The surface that this antibody Fv covers is formed mostly by two helical stretches and their neighbouring loops. It offers a hydrophobic patch of isoleucine, methionine and leucine, bordered by polar and charged side chains. The target is the phosphocarrier protein HPr from Mycoplasmatota.

Target sequence: MEREFVVTNEQGIHARPATKLVQLANDFSADLDLLYKGSTVDLKSIMGVLSLGVTRGSLVVIRANGEDENEAIKQITKFFQELNN

Starting design: VH: QVQLQESGPGLVKPSETLSLTCTVSGGSISGYIWSWIRQPPGKGLEWIGYIDGSDFTSYNPSLKSRVTISVDTAKNQFSLNLNSVTAADTAVYYCARTSLLFDEDDDPSLAIDVWGQGTPVTVSS VL: DIVMTQSPLSLPVTPGEPASMSCRSSQSLVPSGQPILVDWYLQKPGQSPQLLIYLNSNRFSGVSDRFSGSGSGTNFTLKISRVEAEDVGVYYCMQSSIKSGTFGPGTKVDIK

Modelled complex:
């Protein structure tokens, strides 16, 4: 399952939201990936997520695969809604 | 409250592998960064490396060829292996939690906010 | 490679007086082009180190407001406004980035 998100907050996925996103991802058993500009990282890796440097206006794709993939995508959608607000 | 405890042998023979384990209590190992630091007798602190809960690692370049850090999330532990030790590897070894700390507009800083008690290791025949 | 130095290496102090120590980096930027930022640690005799200051100037939770940090570029300073006996120990500055970390050699603070 894949879902696209546009990051609209001024600072992108900087260290504070990256920490929250990774902690959220670690609540799920599904394999979770963050795709950005042709790169893929484990969404459960704080150092991996920070290495991407996702900026304002960027498109990211979240890929989820596992038993709880639907709930994971639902909660990640809420995360991006809160971040962009 | 997160607490860290180092364990492993206090004496290692030259040319052998130093193996230490850090047990994390009072919190989950997942979603954080975990570090090893050492301090030779009467000397300063030396960073060895980091690992996160998804096996992303970074090592001190001077040690990189000999060091492996690993994580076991099921046991809530992370470990250090240092190969081919010499007397120069005699030190107190600390495990630690490294946190991402930031102000409003800065890049992340990696600060070591929880330290273990340290475990002395002697490399001797 | 980023080298961190500290001065003085030994700092005798009198309780009640201010103290100041410095940390210097060999370059002003990390390889990514971002500024050098330092954290400060205190290691009291017989204890593990503890975090005092992060990102040059931010006090860690529970750290006395007698401690303050400042600096930019290649020069960083830790100040104690009024030294207390429990401040004795070795103070380390550290530069850390996503790919590396470097400690300074330490400033030993001791009572005269």
């Amino acid at each position: 399952m894949e879902r696209e998100f546009v990051v609209t907050n001024e600072q992108g996925i900087h260290a504070r939201p990256a920490t929250k996103l990774v902690q959220l991802a670690n609540d799920f058993s599904a394999d979770l990936d963050l795709l950005y500009k042709g790169s893929t990282v484990d969404l459960k890796s704080i150092m991996g997520v920070l290495s991407l440097g996702v900026t304002r206006g960027s498109l990211v794709v979240i890929r989820a695969n596992g038993e709880d993939e639907n709930e994971a995508i639902k909660q990640i959608t809420k995360f991006f809604q809160e971040l962009n607000n | 409250q997160v607490q860290l405890q180092e364990s492993g042998p206090g004496l290692v023979k030259p040319s052998e592998t130093l193996s230490l384990t850090c047990t994390v209590s009072g919190g989950s190992i997942s979603g954080y960064i975990w570090s090893w630091i050492r301090q030779p007798p009467g000397k300063g602190l030396e960073w060895i490396g980091y690992i996160d809960g998804s096996d992303f690692t970074s090592y001190n370049p001077s040690l990189k060829s000999r060091v492996t850090i690993s994580v076991d999330t099921a046991k809530n532990q992370f470990s250090l292996n240092l190969n081919s030790v010499t007397a120069a590897d005699t030190a107190v070894y600390y495990c630690a939690r490294t946190s991402l700390l930031f102000d409003e507009d800065d890049d992340p800083s990696l600060a070591i906010d929880v330290w273990g008690q340290g475990t002395p290791v002697t490399v001797s025949s | 490679d980023i080298v961190m130095t500290q001065s003085p290496l030994s700092l005798p102090v009198t309780p009640g007086e201010p103290a100041s120590m410095s940390c210097r980096s060999s370059q002003s930027l990390v390889p990514s082009g971002q500024p050098i930022l330092v954290d400060w640690y205190l290691q009291k005799p017989g204890q593990s180190p503890q975090l005092l200051i992060y990102l040059n100037s931010n006090r860690f939770s529970g750290v006395s407001d007698r401690f303050s940090g400042s600096g930019s570029g290649t020069n960083f300073t830790l100040k104690i406004s009024r030294v207390e006996a429990e401040d004795v120990g070795v103070y380390y500055c550290m530069q850390s980035s996503i790919k590396s970390g470097t400690f300074g050699p330490g400033t030993k603070v001791d009572i005269k």

Nothing here is measured in an experiment: the structures and all effects on binding are computed. Binder residues are marked HC (heavy chain) or LC (light chain), and unmarked residues belong to HPr. Numbering runs sequentially along each chain.

At the start, HC Ile33, HC Phe56, HC Leu100, HC Leu110 and LC Ile98 gather around the target's Ile46, Met47 and Leu50. HC Asp52 hydrogen-bonds to Ser45 and the adjacent backbone, while CDR-H3 reaches across to Ala15 and Arg16.

The first candidate changes HC Pro108 to Asp in CDR-H3 and is a better predicted binder. Both side chains rest against Ala15, and the new contacts lie elsewhere: HC Leu100 now reaches Ala15, and HC Asp103 makes a backbone hydrogen bond with Arg16. Removing the rigid proline may let the loop settle more closely. The substitution is kept.

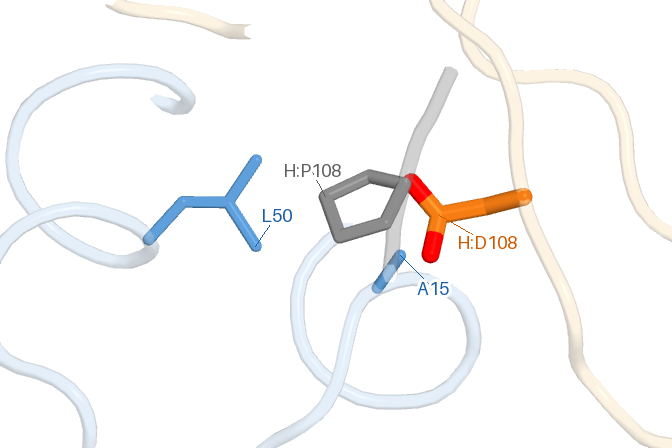
HC Pro108 to Asp is shown with Ala15 and Leu50, with the old side chain gray, the new one orange and target residues blue. Throughout, dashed lines are the polar contacts of just the one model drawn; some don't hold up in repeat predictions, and the text doesn't count them.

Changing HC Ser54 to Arg together with LC Lys99 to Phe has a positive predicted effect over the best design so far. In CDR-H2, the serine's hydrogen bond to Asp42 gives way to a salt bridge, and the arginine also lies against Lys44 despite their like charges. In CDR-L3, the phenylalanine meets Ser51, where the lysine has no lasting contact. Either substitution could supply the gain, and both are carried forward.

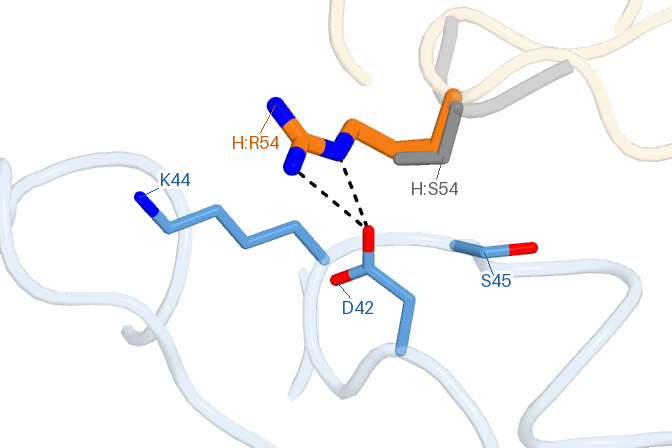
HC Ser54 to Arg is shown with the target's Asp42, Lys44 and Ser45.

With LC Ile98 to Tyr, the candidate is inferior by the score. This CDR-L3 isoleucine touches Leu50 and Ser51, whereas the tyrosine touches Met47 and Leu50. A large, flat ring may fit this helical surface less well than a compact branched chain. Isoleucine stays.

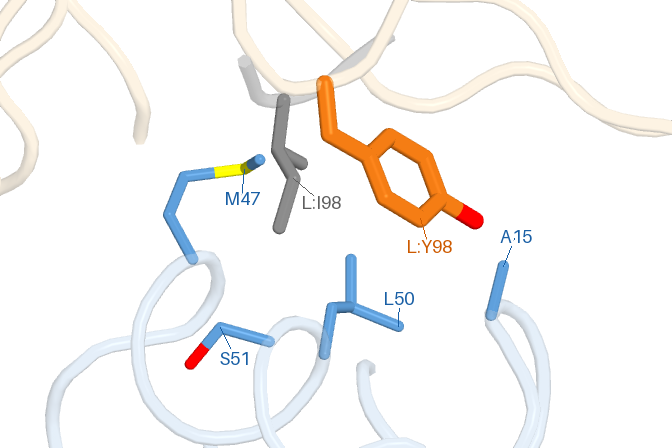
LC Ile98 to Tyr is shown with the target's Ala15, Met47, Leu50 and Ser51.

HC Ile33 to Leu, in CDR-H1, gives a far poorer predicted binder. Isoleucine contacts both Ile46 and Met47, but leucine keeps only Met47, and LC Ile98 loses Ser51 as well. The two side chains are isomers, so the likely cause is shape: moving the branch one carbon outward seems to spoil the fit against Ile46. The substitution is dropped.

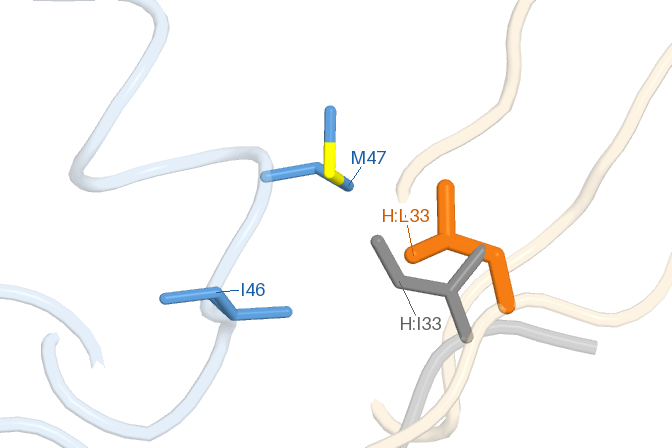
HC Ile33 to Leu is shown with the target's Ile46 and Met47.

For HC Phe56 to Leu, the predicted effect is negative. The CDR-H2 ring spreads over Met47, Gly48 and Ser51, while leucine reaches only Met47. Glycine leaves a flat spot on a helix, which a broad ring probably covers better. Phenylalanine is retained.

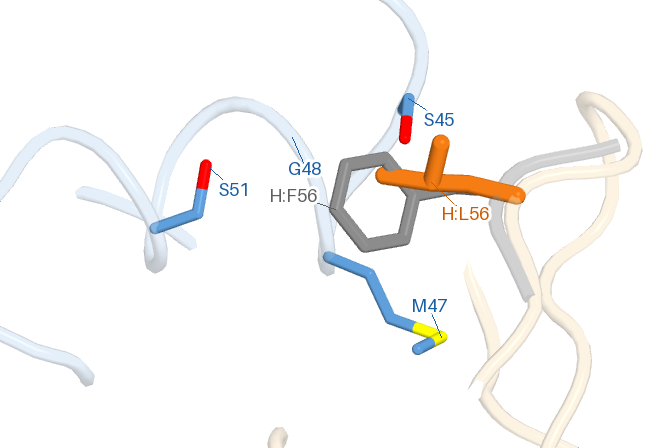
HC Phe56 to Leu is shown with the target's Ser45, Met47, Gly48 and Ser51.

A candidate pairing HC Tyr50 to Pro with HC Phe102 to Asp is about level by the score. The proline keeps the tyrosine's contact with Met47. The aspartate only grazes Arg16, where the phenylalanine lies against both Ala15 and Arg16. Elsewhere, HC Asp106 releases His14 and HC Phe56 leaves Ser51, while HC Asp108 gains His14 and a hydrogen bond to the Ala15 backbone, and HC Asp52 leans on Ile46. These shifts may cancel out. Neither substitution is kept.

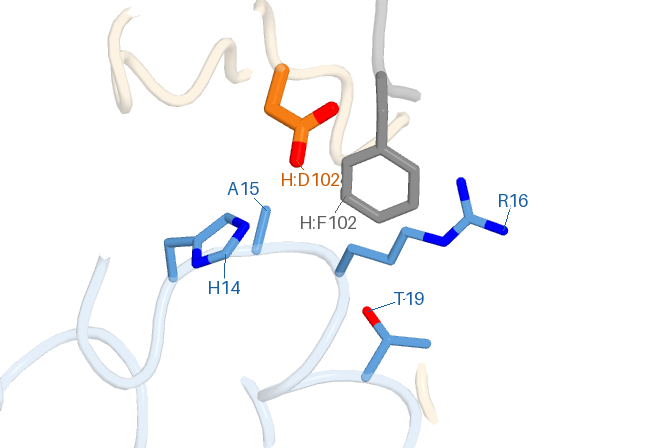
HC Phe102 to Asp is shown with the target's His14, Ala15, Arg16 and Thr19.

Combining HC Asp52 to Glu with HC Asp103 to Ser has a strongly negative predicted effect. HC Asp52 hydrogen-bonds to Ser45 and the backbone of Ile46 and Met47, at the start of a helix, where free amide groups suit a carboxylate. Glutamate keeps these bonds, and the serine keeps the backbone bond with Arg16. However, HC Arg54 leaves Lys44 and Ser45 and pairs with Asp33, and HC Leu100 loses Ala15. The longer acid may displace its neighbours, though the pair does not isolate it. Both are discarded.

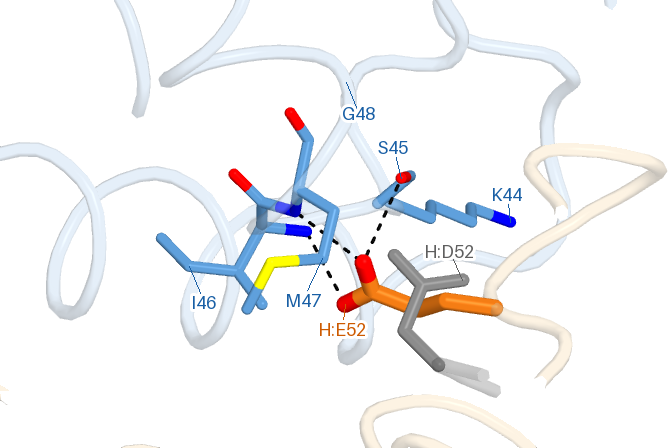
HC Asp52 to Glu is shown with target residues Lys44 through Gly48.

HC Asp52 to Lys, on its own, is far inferior by the score. The model finds no reliable placement for this candidate, so its contacts cannot be read. A long, positive side chain presumably cannot replace a short acceptor of hydrogen bonds at the helix end. Aspartate remains.

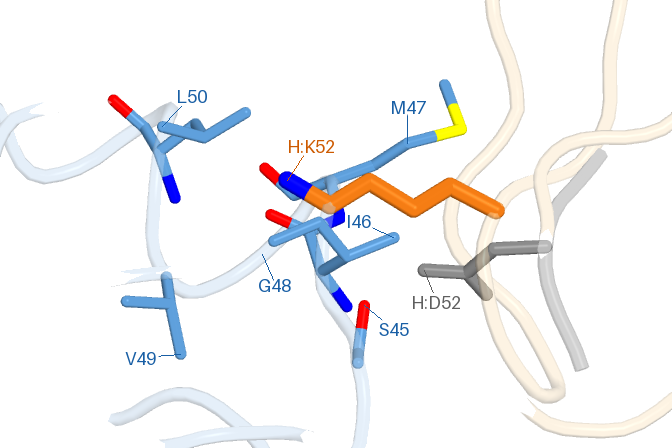
HC Asp52 to Lys is overlaid on the earlier design's pose, with target residues Ser45 through Leu50.

Changing HC Tyr50 to Met leaves predicted binding essentially unchanged. Methionine touches Met47, as tyrosine and proline do, which suggests that this CDR-H2 contact needs no aromatic ring. The best design so far keeps its tyrosine.

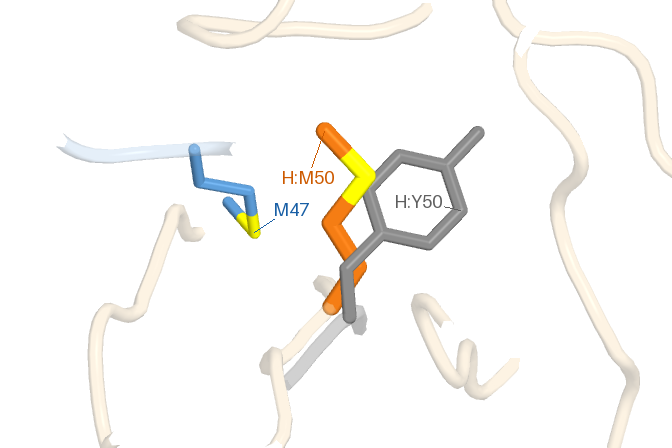
HC Tyr50 to Met is shown with the target's Met47.

The predicted effect of HC Asp105 to Tyr is neutral. Either residue merely brushes Gln11, so this part of CDR-H3 probably lies too far out for its chemistry to matter much. The substitution is not adopted.

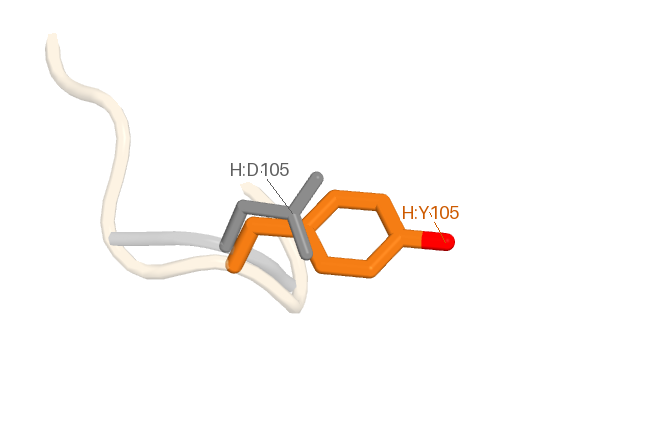
HC Asp105 to Tyr is shown, with no target residue near enough to draw.

The candidate with HC Asp52 to Glu and HC Phe56 to Ala is a much poorer predicted binder. Glutamate again preserves the hydrogen bonds, while HC Arg54 slips off Lys44 and Ser45 and HC Leu100 off Ala15. Alanine hardly reaches Ser45 and Met47 and uncovers Gly48 and Ser51. HC Phe102 gains Thr19 and LC Ile98 gains Met47, apparently too little to compensate. Both substitutions may contribute, and both are dropped.

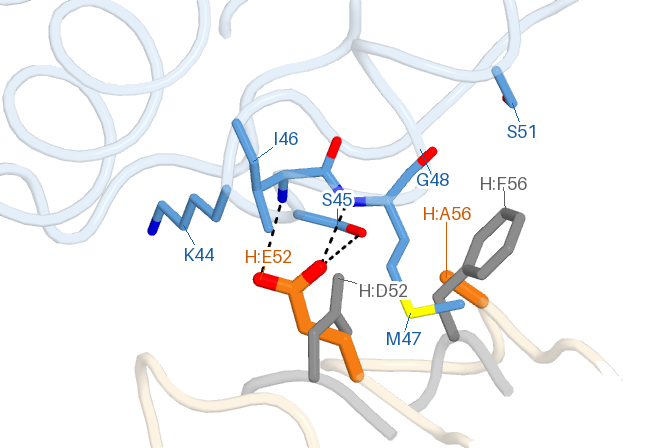
HC Asp52 to Glu and HC Phe56 to Ala are shown with target residues Lys44 through Gly48 and Ser51.

Together, HC Phe102 to Trp and HC Asp106 to Gln give a comparable predicted binder. Tryptophan covers Ala15 and Arg16 as phenylalanine does. Glutamine gives up the aspartate's hydrogen bond to His14 and salt bridge with Arg16, and touches Gln11 instead. HC Asp103 also loses its bond with Arg16, while HC Asp108 gains one to the Ala15 backbone and HC Asp52 leans on Ile46. The lost polar contacts may be dispensable or compensated. Neither substitution goes forward.

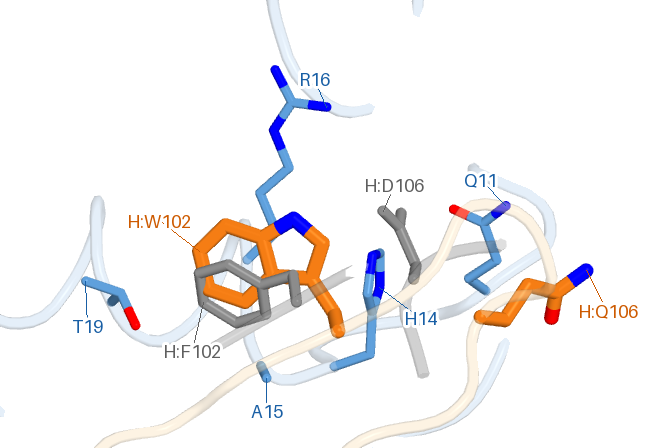
HC Asp106 to Gln and HC Phe102 to Trp are shown with the target's Gln11, His14, Ala15, Arg16 and Thr19.

With HC Ser99 to Leu, in CDR-H3, the candidate is superior by the score. Neither residue stays in touch with HPr, and the only new contact is between LC Ile98 and Met47. The contacts do not fully explain the gain; leucine may act indirectly by bracing the loops. The substitution is kept.

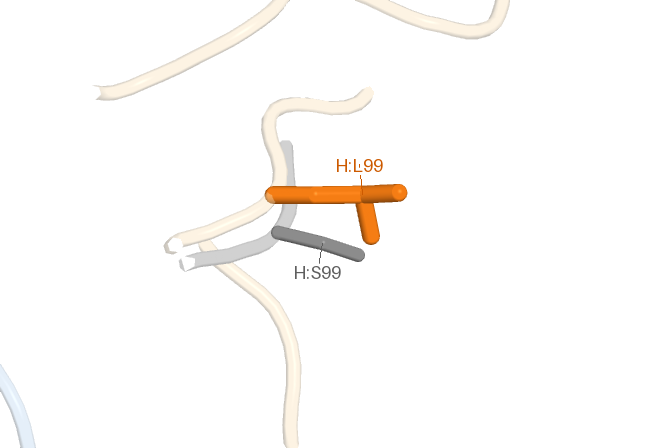
HC Ser99 to Leu is shown, with no target residue close enough to appear.

Pairing HC Asp52 to Glu with HC Phe102 to Leu has a large negative predicted effect. Leucine retains Ala15 and Arg16. Glutamate keeps its hydrogen bonds but no longer rests against Met47, which HC Leu110 now touches. HC Ile33 loses Ile46, and HC Arg54 trades Lys44 and Ser45 for a salt bridge with Asp33. Every candidate with this glutamate shifts that arginine and fares far worse, which implicates the extra carbon, although it is never tested alone. Neither substitution is adopted.

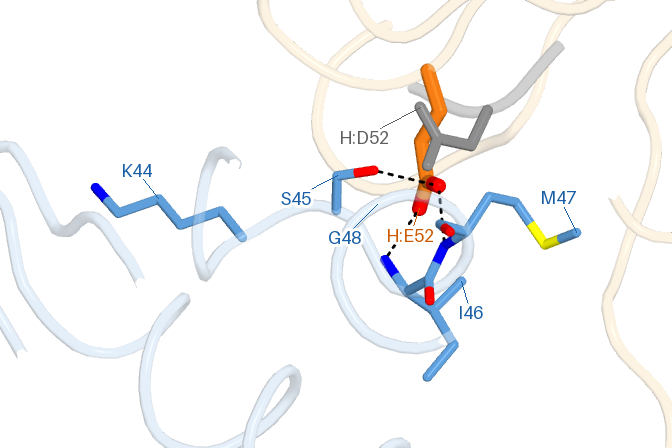
HC Asp52 to Glu is shown with target residues Lys44 through Gly48.

HC Arg54 to Asn makes a poorer predicted binder than the best design so far. Asparagine still touches Lys44 and Ser45 but loses Asp42, salt bridge included. The arginine's reach and charge therefore probably help, and it stays.

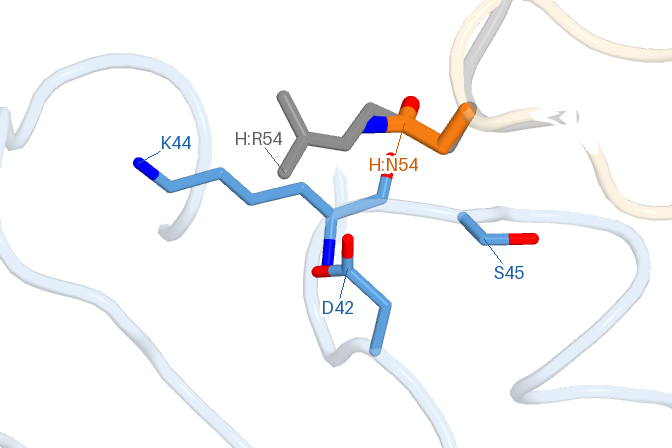
HC Arg54 to Asn is shown with the target's Asp42, Lys44 and Ser45.

The best design overall carries HC Ser54 to Arg, HC Ser99 to Leu, HC Pro108 to Asp and LC Lys99 to Phe. It is a far better predicted binder than the start, and its interface is modelled with confidence.

Final design: VH: QVQLQESGPGLVKPSETLSLTCTVSGGSISGYIWSWIRQPPGKGLEWIGYIDGRDFTSYNPSLKSRVTISVDTAKNQFSLNLNSVTAADTAVYYCARTLLLFDEDDDDSLAIDVWGQGTPVTVSS VL: DIVMTQSPLSLPVTPGEPASMSCRSSQSLVPSGQPILVDWYLQKPGQSPQLLIYLNSNRFSGVSDRFSGSGSGTNFTLKISRVEAEDVGVYYCMQSSIFSGTFGPGTKVDIK

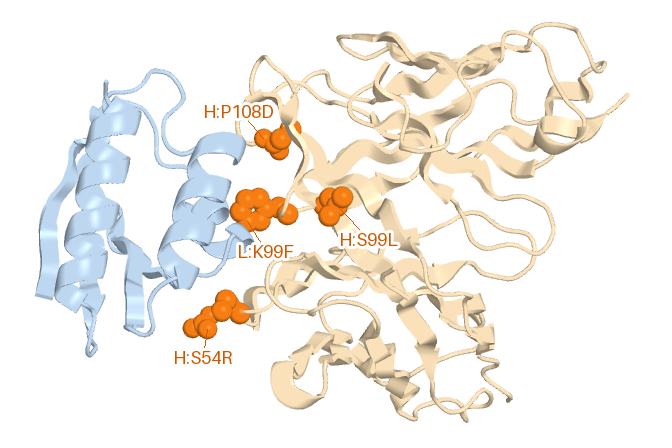
The final complex is shown with HPr pale blue, the binder pale orange and the substituted side chains as orange spheres.

The predictions favor a close fit around the HPr helix that begins at Ile46. They want a short acid at its start (HC Asp52), a beta-branched hydrophobe against Ile46 and Met47 (HC Ile33), a broad ring over Gly48 (HC Phe56) and a compact hydrophobe by Leu50 (LC Ile98). At the rim, they favor a long, positive side chain reaching Asp42 (HC Arg54). LC Phe99 adds contact with Ser51, though its own contribution is untested. In CDR-H3, HC Leu99 and HC Asp108 seem to help indirectly, while HC positions 102, 105 and 106 appear more tolerant, as does HC position 50 in CDR-H2. The predictions argue against lengthening HC Asp52 or reversing its charge, moving the branch of HC Ile33, shrinking HC Phe56, putting tyrosine in place of LC Ile98, or giving up the salt bridge to Asp42.